# A nanobody against a YlbF family regulator

The target is a YlbF family regulator from an Oscillospiraceae bacterium, possibly a single domain of it.

Target sequence: MNNMENILKKAHELGELLAESTELAEFQEMETAFFSDEDAQAAVAEYEKKSAELSKEMHSTAMTAEKLESFRQKMNENMAELTKNATAKAYLEAKSKFNRIITQVNEIIGYHIRGEEAGGCSGNCSGCSGCH

Starting nanobody, numbered sequentially along the chain: QVQLQESGGGLVQAGGSLRLSCATSTHISSGSIFAWFRQAPGKEREFVAVLFIADDYTDYANSVKNRFTISRDNAKNTVYLQMNSLKPEDTAVYYCAAFEYGDLLSLGDMDYNWGQGTQVTVSS

Predicted complex (target, then binder):
């Protein structure tokens, strides 16, 4: 069996593990509930609408530390309102948990194919105070 | 939780340049906002630059506008601050900060994640 055949075998095994995961099962279950719940969909749409309006407001005047903090607080308020809908909250949490697994898998693969080197200053150390 | 580590500070003469890096522990999500702050001895921490990942919107404090540029490299999970035409008044500890909105529900308030800071010293 050549190396490519082994790579594809391992990829298949990984896909099977992901497909059997409780995180995927929970995400799929919450996704079904979400798309069957018009109130949950409306809650997410309202959150997205308010978030877009806040972003436009932030871009219309010069940024300050106070504006950025106010934006953060208003976004927290919008999220708190969204999470009052239990179906939307459960869906977004399950989606986030599964997406983090996919991200971690991709980062492990990326780590290995980049061939990362010891000493973070080699080849990209301009301005680095720790290069000594 | 996202962890941030700054690097690239140091001693530089006035008129010189430095590039600060803010490495993140995770992939940069579309709902992330990154900001640079700085704190000089005896002064309050002040805003320097902001980057909204969703639309690449950037803005800067007036004192650094046209001299500093915030940018990112998603492949390296890193946000940068390019600092040109440095002045002695730019001497400070520079902090990277980030928070997320829109991609991930937090069970509590969305707070800044802060790096530990990197010293920039500009001599005359």
């Amino acid at each position: 069996m050549n190396n490519m055949e082994n790579i594809l075998k391992k990829a298949h095994e990984l896909g099977e593990l992901l497909a059997e995961s409780t995180e995927l099962a929970e995400f799929q279950e919450m996704e079904t509930a979400f798309f069957s719940d018009e109130d949950a969909q409306a809650a997410v749409a309202e959150y997205e609408k308010k978030s877009a309006e806040l972003s436009k407001e932030m871009h219309s005047t010069a940024m300050t530390a106070e504006k950025l903090e106010s934006f953060r607080q208003k976004m927290n308020e919008n999220m708190a309102e969204l999470t009052k809908n239990a179906t939307a909250k459960a869906y977004l949490e399950a989606k986030s948990k599964f997406n983090r697994i996919i991200t971690q898998v991709n980062e492990i693969i990326g780590y290995h194919i980049r061939g990362e080197e010891a000493g973070g200053c080699s080849g990209n150390c301009s301005g680095c105070s720790g290069c000594h | 939780q996202v962890q941030l580590q700054e690097s690239g500070g140091g001693l530089v003469q006035a008129g010189g340049s430095l590039r600060l890096s803010c490495a993140t522990s995770t992939h940069i999500s579309s709902g992330s906002i990154f900001a640079w702050f700085r704190q000089a001895p005896g002064k309050e921490r002040e805003f320097v630059a902001v980057l909204f990942i969703a639309d690449d919107y950037t803005d800067y404090a007036n004192s650094v506008k046209n001299r500093f540029t915030i940018s990112r490299d998603n492949a390296k999970n890193t946000v940068y601050l390019q600092m040109n035409s440095l002045k002695p008044e730019d001497t400070a500890v520079y902090y990277c900060a980030a928070f997320e909105y829109g991609d991930l529900l937090s069970l509590g308030d969305m707070d800044y994640n802060w790096g530990q800071g990197t010293q920039v010293t500009v001599s005359s």

All structures, and all verdicts on whether a mutation strengthens, weakens or maintains binding, come from computation rather than measurement.

## CDR2 and CDR3 around target H59, M63 and F71

The first mutant combines Y57N in CDR2 with Y101Q in CDR3. Binder Y57 rests against target H59, and Y101 against target F71 and M75. Predicted binding is far weaker than for the starting design, our initial incumbent. No reliable pose emerges, perhaps because small amides cannot cover the surface that the rings did.

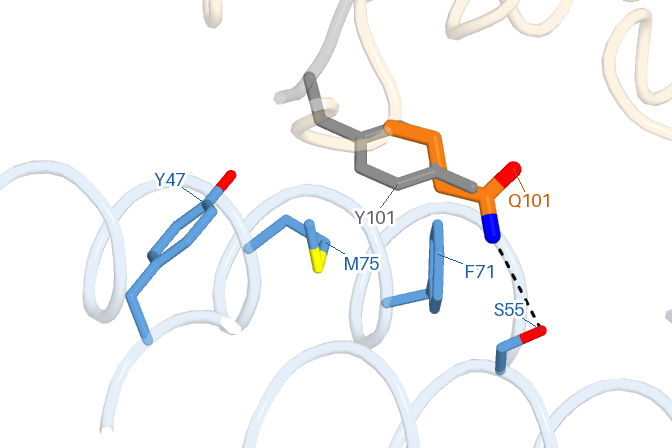
Y101Q near target Y47, S55, F71 and M75, with the old side chain gray, the new one orange and target residues blue. These views use one predicted model apiece and draw its polar contacts as dashes; only those that persist from model to model count as bonds in the text.

Next come D55N and D59W in CDR2. Binder D55 only grazes target H59, while D59 lies against target M63 and hydrogen-bonds to its backbone. The mutant is a poorer predicted binder. Its placement is uncertain, but tryptophan could not accept that hydrogen bond as aspartate does.

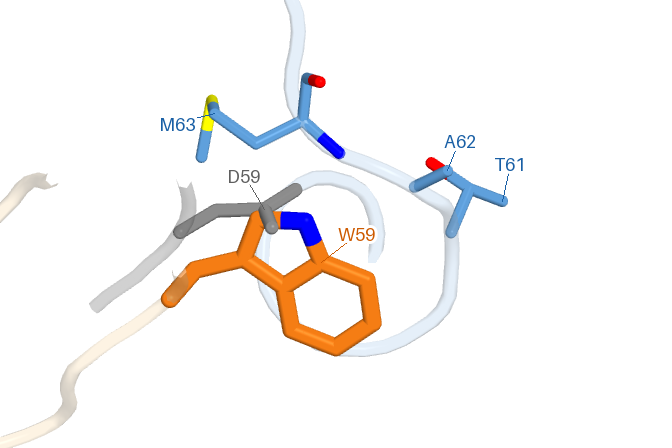
D59W beside target T61, A62 and M63.

Y101R and D109G alter CDR3, where Y101 covers target F71 and M75 and D109 has no steady partner. Predicted binding weakens. The pose shifts: R101 meets target Y47 instead, G109 brushes target N76 and M79, and binder L105 reaches target R100. These contacts apparently do not repay the tyrosine's lost packing.

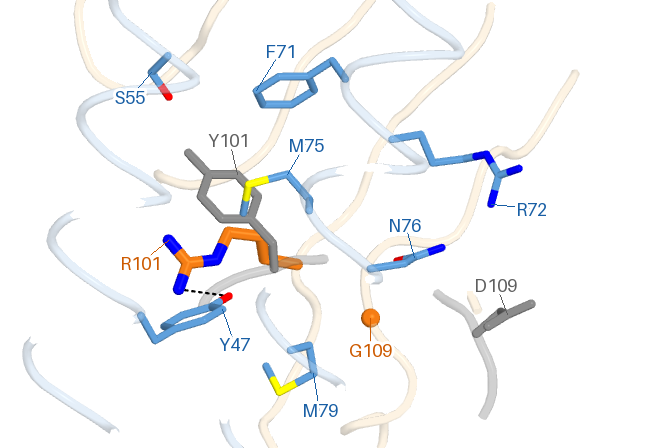
Y101R and D109G with target Y47, F71, M75, N76 and M79.

D59E lengthens by one carbon the side chain that bonds to the target M63 backbone. This gives a poorer predicted binder, with no dependable pose. Since the charge is unchanged, the bond probably relies on aspartate's shorter reach.

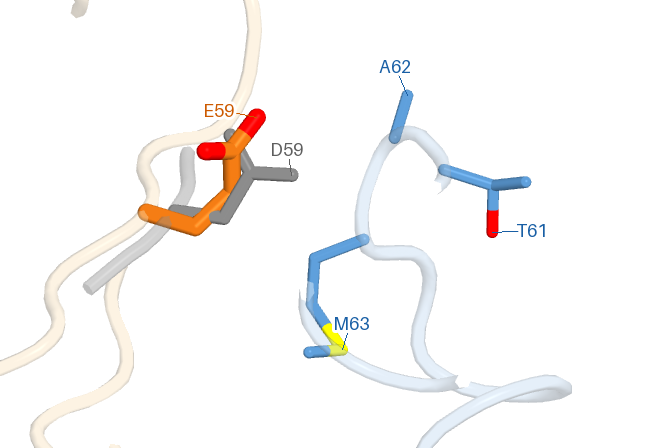
D59E next to target T61, A62 and M63.

F52Q replaces a CDR2 ring touching target M63 and F71, and L105E a CDR3 leucine with no lasting contact. Predicted binding is stronger, and both mutations enter the incumbent. In a shifted pose, Q52 hydrogen-bonds to target S55 and H59, E105 skims target S96, and binder I33 gains target L68. Glutamine plausibly suits this polar edge, though its contribution is not isolated.

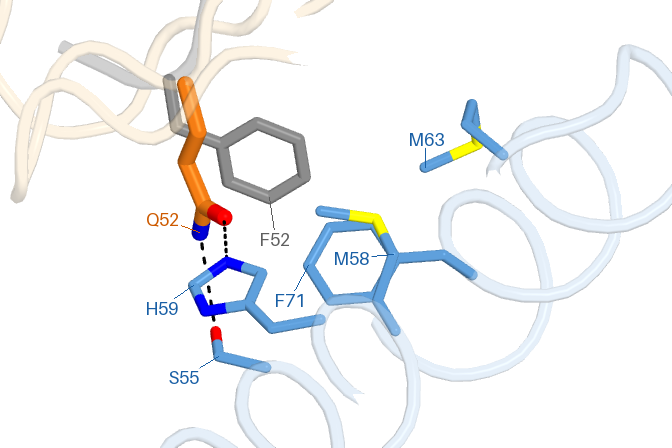
F52Q among target S55, M58, H59, M63 and F71.

## The hydrophobic patch at target F71 and its rim

Y101R now comes alone. In the incumbent, Y101 lies on target F71 and M75 and forms a backbone hydrogen bond with target Y47. The result is a much poorer predicted binder. R101 hardly reaches target M75, and binder I33 and Y112 lose target L68. A flexible, charged chain seems a poor substitute for a ring on this nonpolar surface.

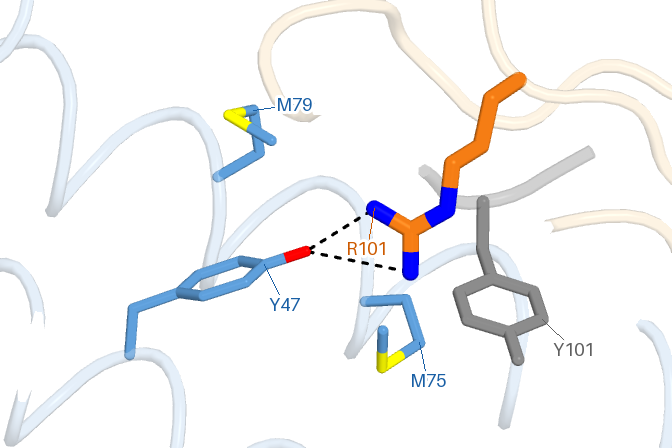
Y101R with target Y47, M75 and M79, the old binder overlaid on the new pose.

I33V trims a methyl group from a CDR1 residue nestled against target M58, L68 and F71. Predicted binding is weaker. The pose moves and V33 only brushes target L68 and F71, suggesting that valine is too short to fill the space.

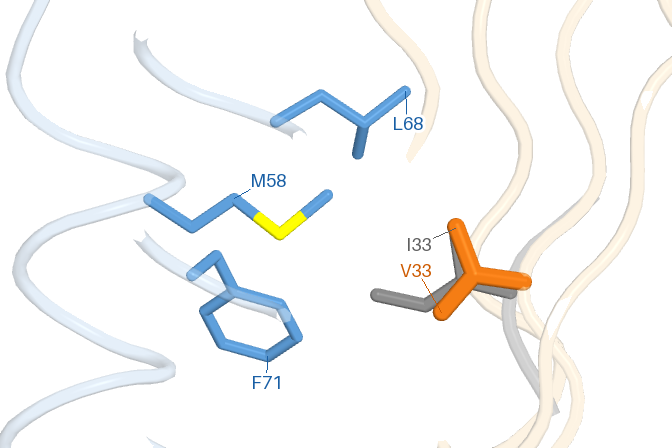
I33V facing target M58, L68 and F71.

D59E, Y101D, L104F and L107R arrive together. D59 holds the target M63 backbone, Y101 contacts target Y47, F71 and M75, L104 touches target L92, and L107 meets target M79 and T83. Predicted binding is much weaker, and the complex cannot be placed reliably. Charges replacing nonpolar contacts are likely costs, alongside the already unfavorable D59E.

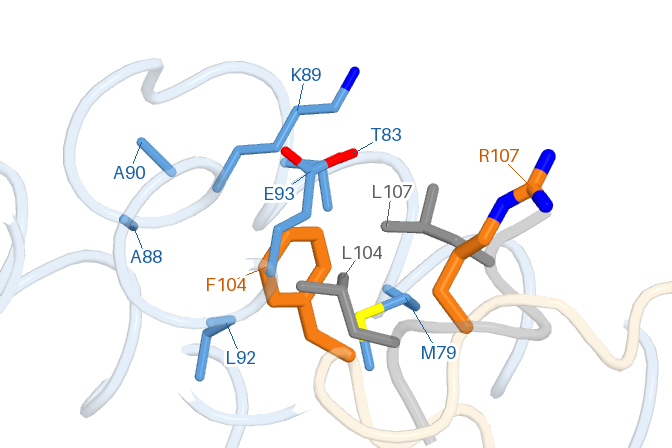
L104F and L107R near target M79, T83, L92 and E93, overlaid on the incumbent's pose.

Another mutant pairs D55N with Y57T. Binder D55 lightly touches target H59, and Y57 leans on target M58 and H59. It is a far poorer predicted binder and has no convincing pose. As with Y57N, losing the ring may matter, but neither substitution is tested alone.

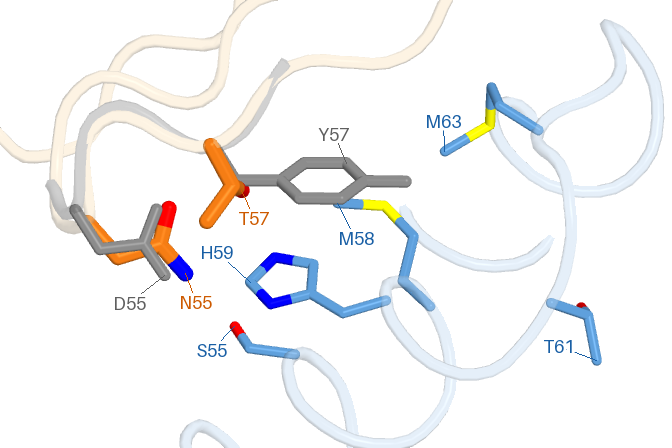
Y57T and D55N near target S55, M58 and H59, overlaid on the incumbent's pose.

## CDR3 and neighboring loops along the target helices

Y112W enlarges the CDR3 aromatic that sits against target L68 and R72. The mutant is a better predicted binder and becomes the incumbent. W112 keeps both partners as the pose adjusts. Binder F47 gains target L68 while I33 and F99 lose it, and binder D55 hydrogen-bonds to target H59. The broader indole may better cover the leucine and the arginine's aliphatic stem.

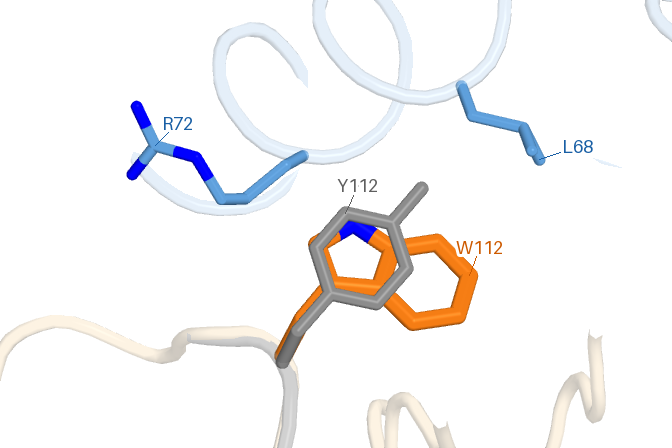
Y112W against target L68 and R72, the old binder overlaid on the new pose.

G31S changes a CDR1 residue without a steady contact, while Y101E replaces the tyrosine that covers target F71 and M75 and now bonds to target Y47 and S55. Predicted binding comes out weaker. S31 finds no partner, and E101 retains only target F71, making the missing ring and hydrogen bonds the likelier cause.

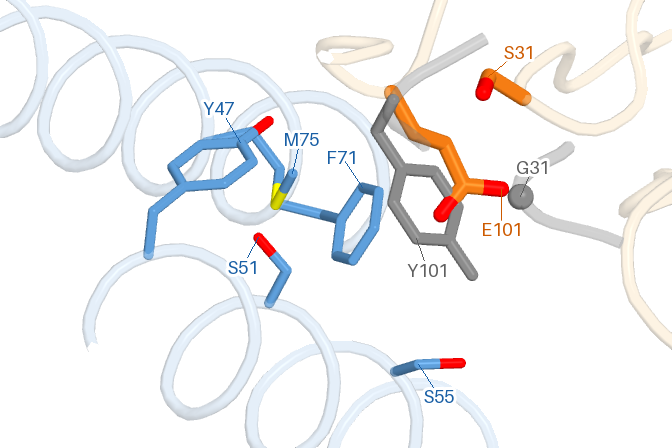
Y101E and G31S, with target Y47, S51, S55, F71 and M75.

I33V, Y57F, Y101W and L107F follow. I33 touches target M58 and F71, Y57 target H59, Y101 target Y47, S55, F71 and M75, and L107 target M79, L92 and E93. Together they make a poorer predicted binder. F57 adds target M58 and F107 adds target T83, but V33 makes only glancing contact. W101 meets target S51 and M75, losing F71 and the hydrogen bonds, so aromatic character alone may not suffice there.

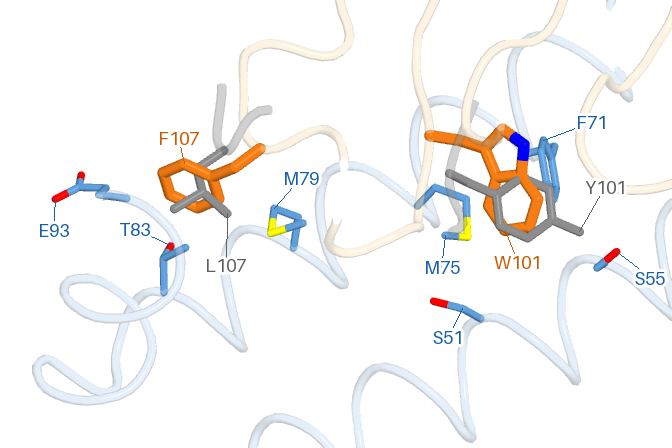
L107F and Y101W with target S51, F71, M75, M79, T83 and E93.

The next mutant carries D55R, Y57D, F99N and Y101K. Binder D55 bonds to target H59, which Y57 also touches. F99 lies against target F71, R72 and M75, beside Y101 and its contacts with target Y47, S55, F71 and M75. Predicted binding is far weaker. No trustworthy pose is found, plausibly because polar groups replace so much aromatic surface.

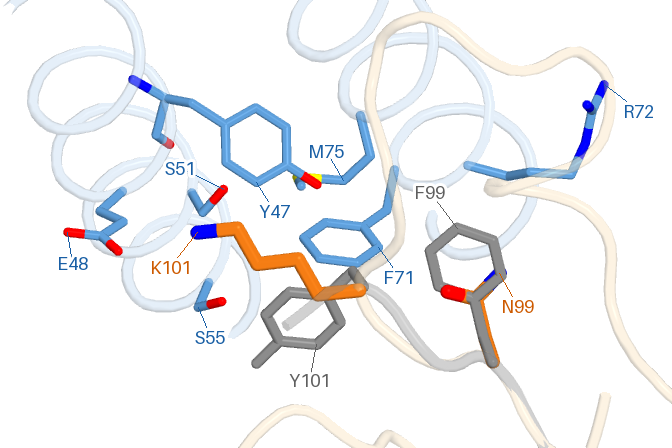
Y101K and F99N near target Y47, S55, F71, R72 and M75, overlaid on the incumbent's pose.

G102D, L104P, M110S and D111K rework CDR3. G102 has no stable partner, and L104 touches target Y47, L82 and L92. M110 lies along target M75, N76 and M79, with a backbone bond to N76, and D111 forms a salt bridge with target R72. Predicted binding strengthens, and all four mutations pass into the incumbent.

In the shifted pose, P104 sits against target M79, L92 and E93, and S110 makes backbone hydrogen bonds with target R72 and N76. D102 and K111 make only faint contact, while binder H27 gains target T103 and E105 gains target E93. Proline may steady the loop, but no mutation can be credited individually.

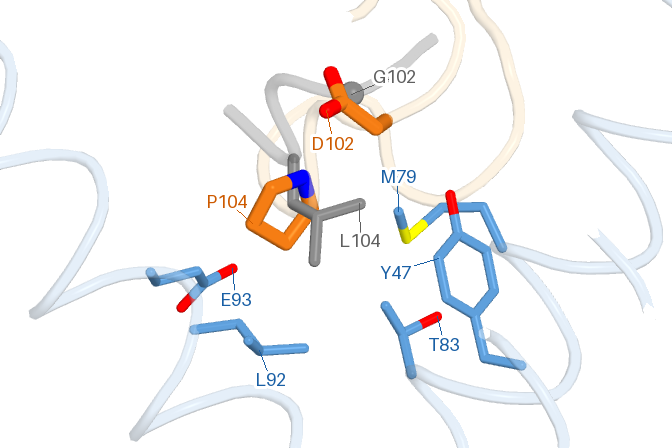
L104P and G102D with target Y47, M79, L92 and E93, the old binder overlaid on the new pose.

## The center and flanks of the binding face

I33Y, Y57P, F99M and L107I are combined. I33 contacts target F71, Y57 target M58 and H59, F99 target F71 and R72, and L107 target T83 and K89. This is a much poorer predicted binder, without a credible pose. Tyrosine might crowd position 33 and proline might distort CDR2, though the cause is unresolved.

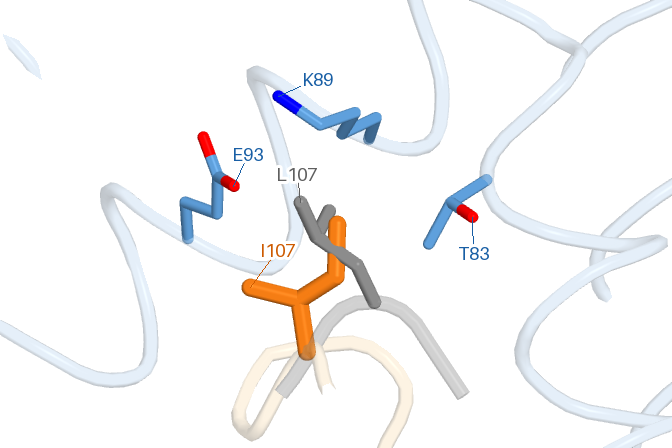
L107I near target T83, K89 and E93, overlaid on the incumbent's pose.

A35W puts a large ring in place of a CDR1 alanine that scarcely reaches target L68. Predicted binding becomes far weaker. W35 contacts target M58 and F71, but the pose shifts, and binder I33, F47 and V50 lose target F71, A65 and M63, respectively. The added bulk probably displaces the existing fit.

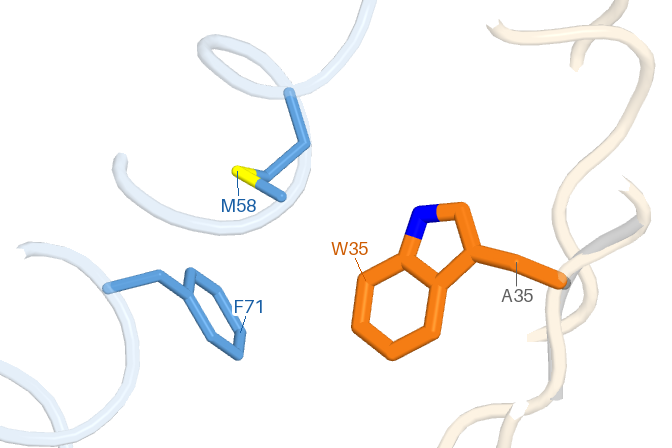
A35W with target M58 and F71, the old binder overlaid on the new pose.

D59M, E105H, G108T and S110F come next. D59 bonds to the target M63 backbone, and E105 touches target E93 and forms a salt bridge with target R100. G108 skims target N76, M79 and A80, and S110 has backbone bonds with target R72 and N76. Predicted binding is much weaker.

M59 still touches target M63 but loses the hydrogen bond, H105 trades the salt bridge for a hydrogen bond, and T108 has no steady contact. F110 keeps the backbone bonds and adds packing against target N76 and M79, which apparently cannot offset the losses.

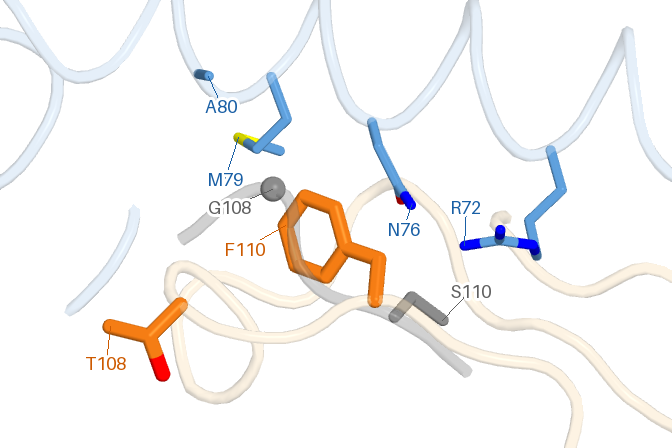
S110F and G108T beside target R72, N76, M79 and A80.

I33R, V50S, Q52L and Y101N make up another mutant. I33 touches target F71, V50 target M63 and L68, and Y101 target F71 and M75, while Q52 bonds to target S55 and H59. It is a far poorer predicted binder, and its pose is undetermined. Polar groups at nonpolar contacts, and a leucine unable to make glutamine's bonds, likely mismatch the surface.

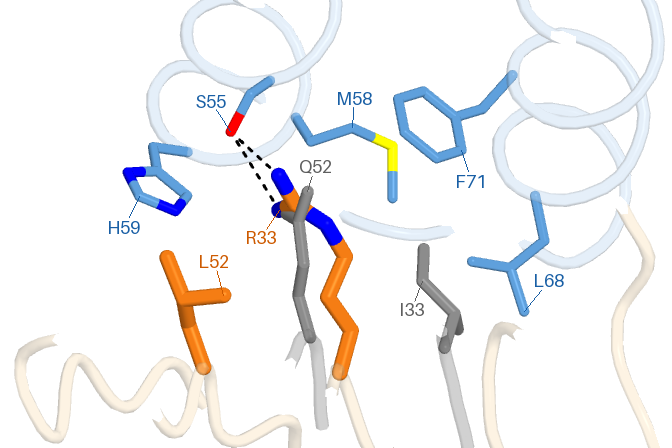
I33R and Q52L with target S55, M58, H59, L68 and F71.

## What the target wants from a binder

The best design carries F52Q, G102D, L104P, L105E, M110S, D111K and Y112W. It is a far better predicted binder than the start, with a confidently modelled interface.

Final sequence: QVQLQESGGGLVQAGGSLRLSCATSTHISSGSIFAWFRQAPGKEREFVAVLQIADDYTDYANSVKNRFTISRDNAKNTVYLQMNSLKPEDTAVYYCAAFEYDDPESLGDSKWNWGQGTQVTVSS

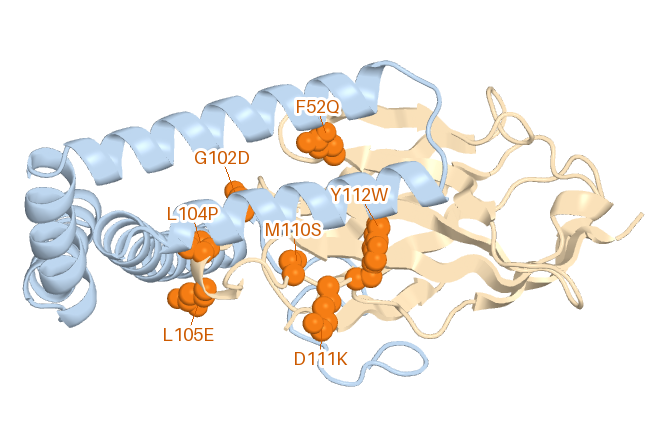
The final complex, with the target pale blue, the binder pale orange and side chains differing from the start as orange spheres.

The predictions favor nonpolar cover for target M63, L68, F71 and M75, supplied by binder I33, F47, V50, F99, Y101 and W112. Single mutations support isoleucine over valine at 33, tyrosine over arginine at 101, and tryptophan over tyrosine at 112. In the final model, W112 also hydrogen-bonds to target E69.

Around that core, they favor well-placed polar groups: binder D59 at the target M63 backbone, Q52 at target S55 and H59, E105 at target R100, and H27 at target E107. Binder Y57 covers target M58 and H59, while P104, L107 and the S110 backbone hold CDR3 along the helices. Apart from D59, these choices rest on grouped mutations or modelled contacts alone.

The predictions argue against tryptophan's bulk at binder position 35, lengthening D59, shortening I33, and replacing the central aromatics with charged or small polar side chains.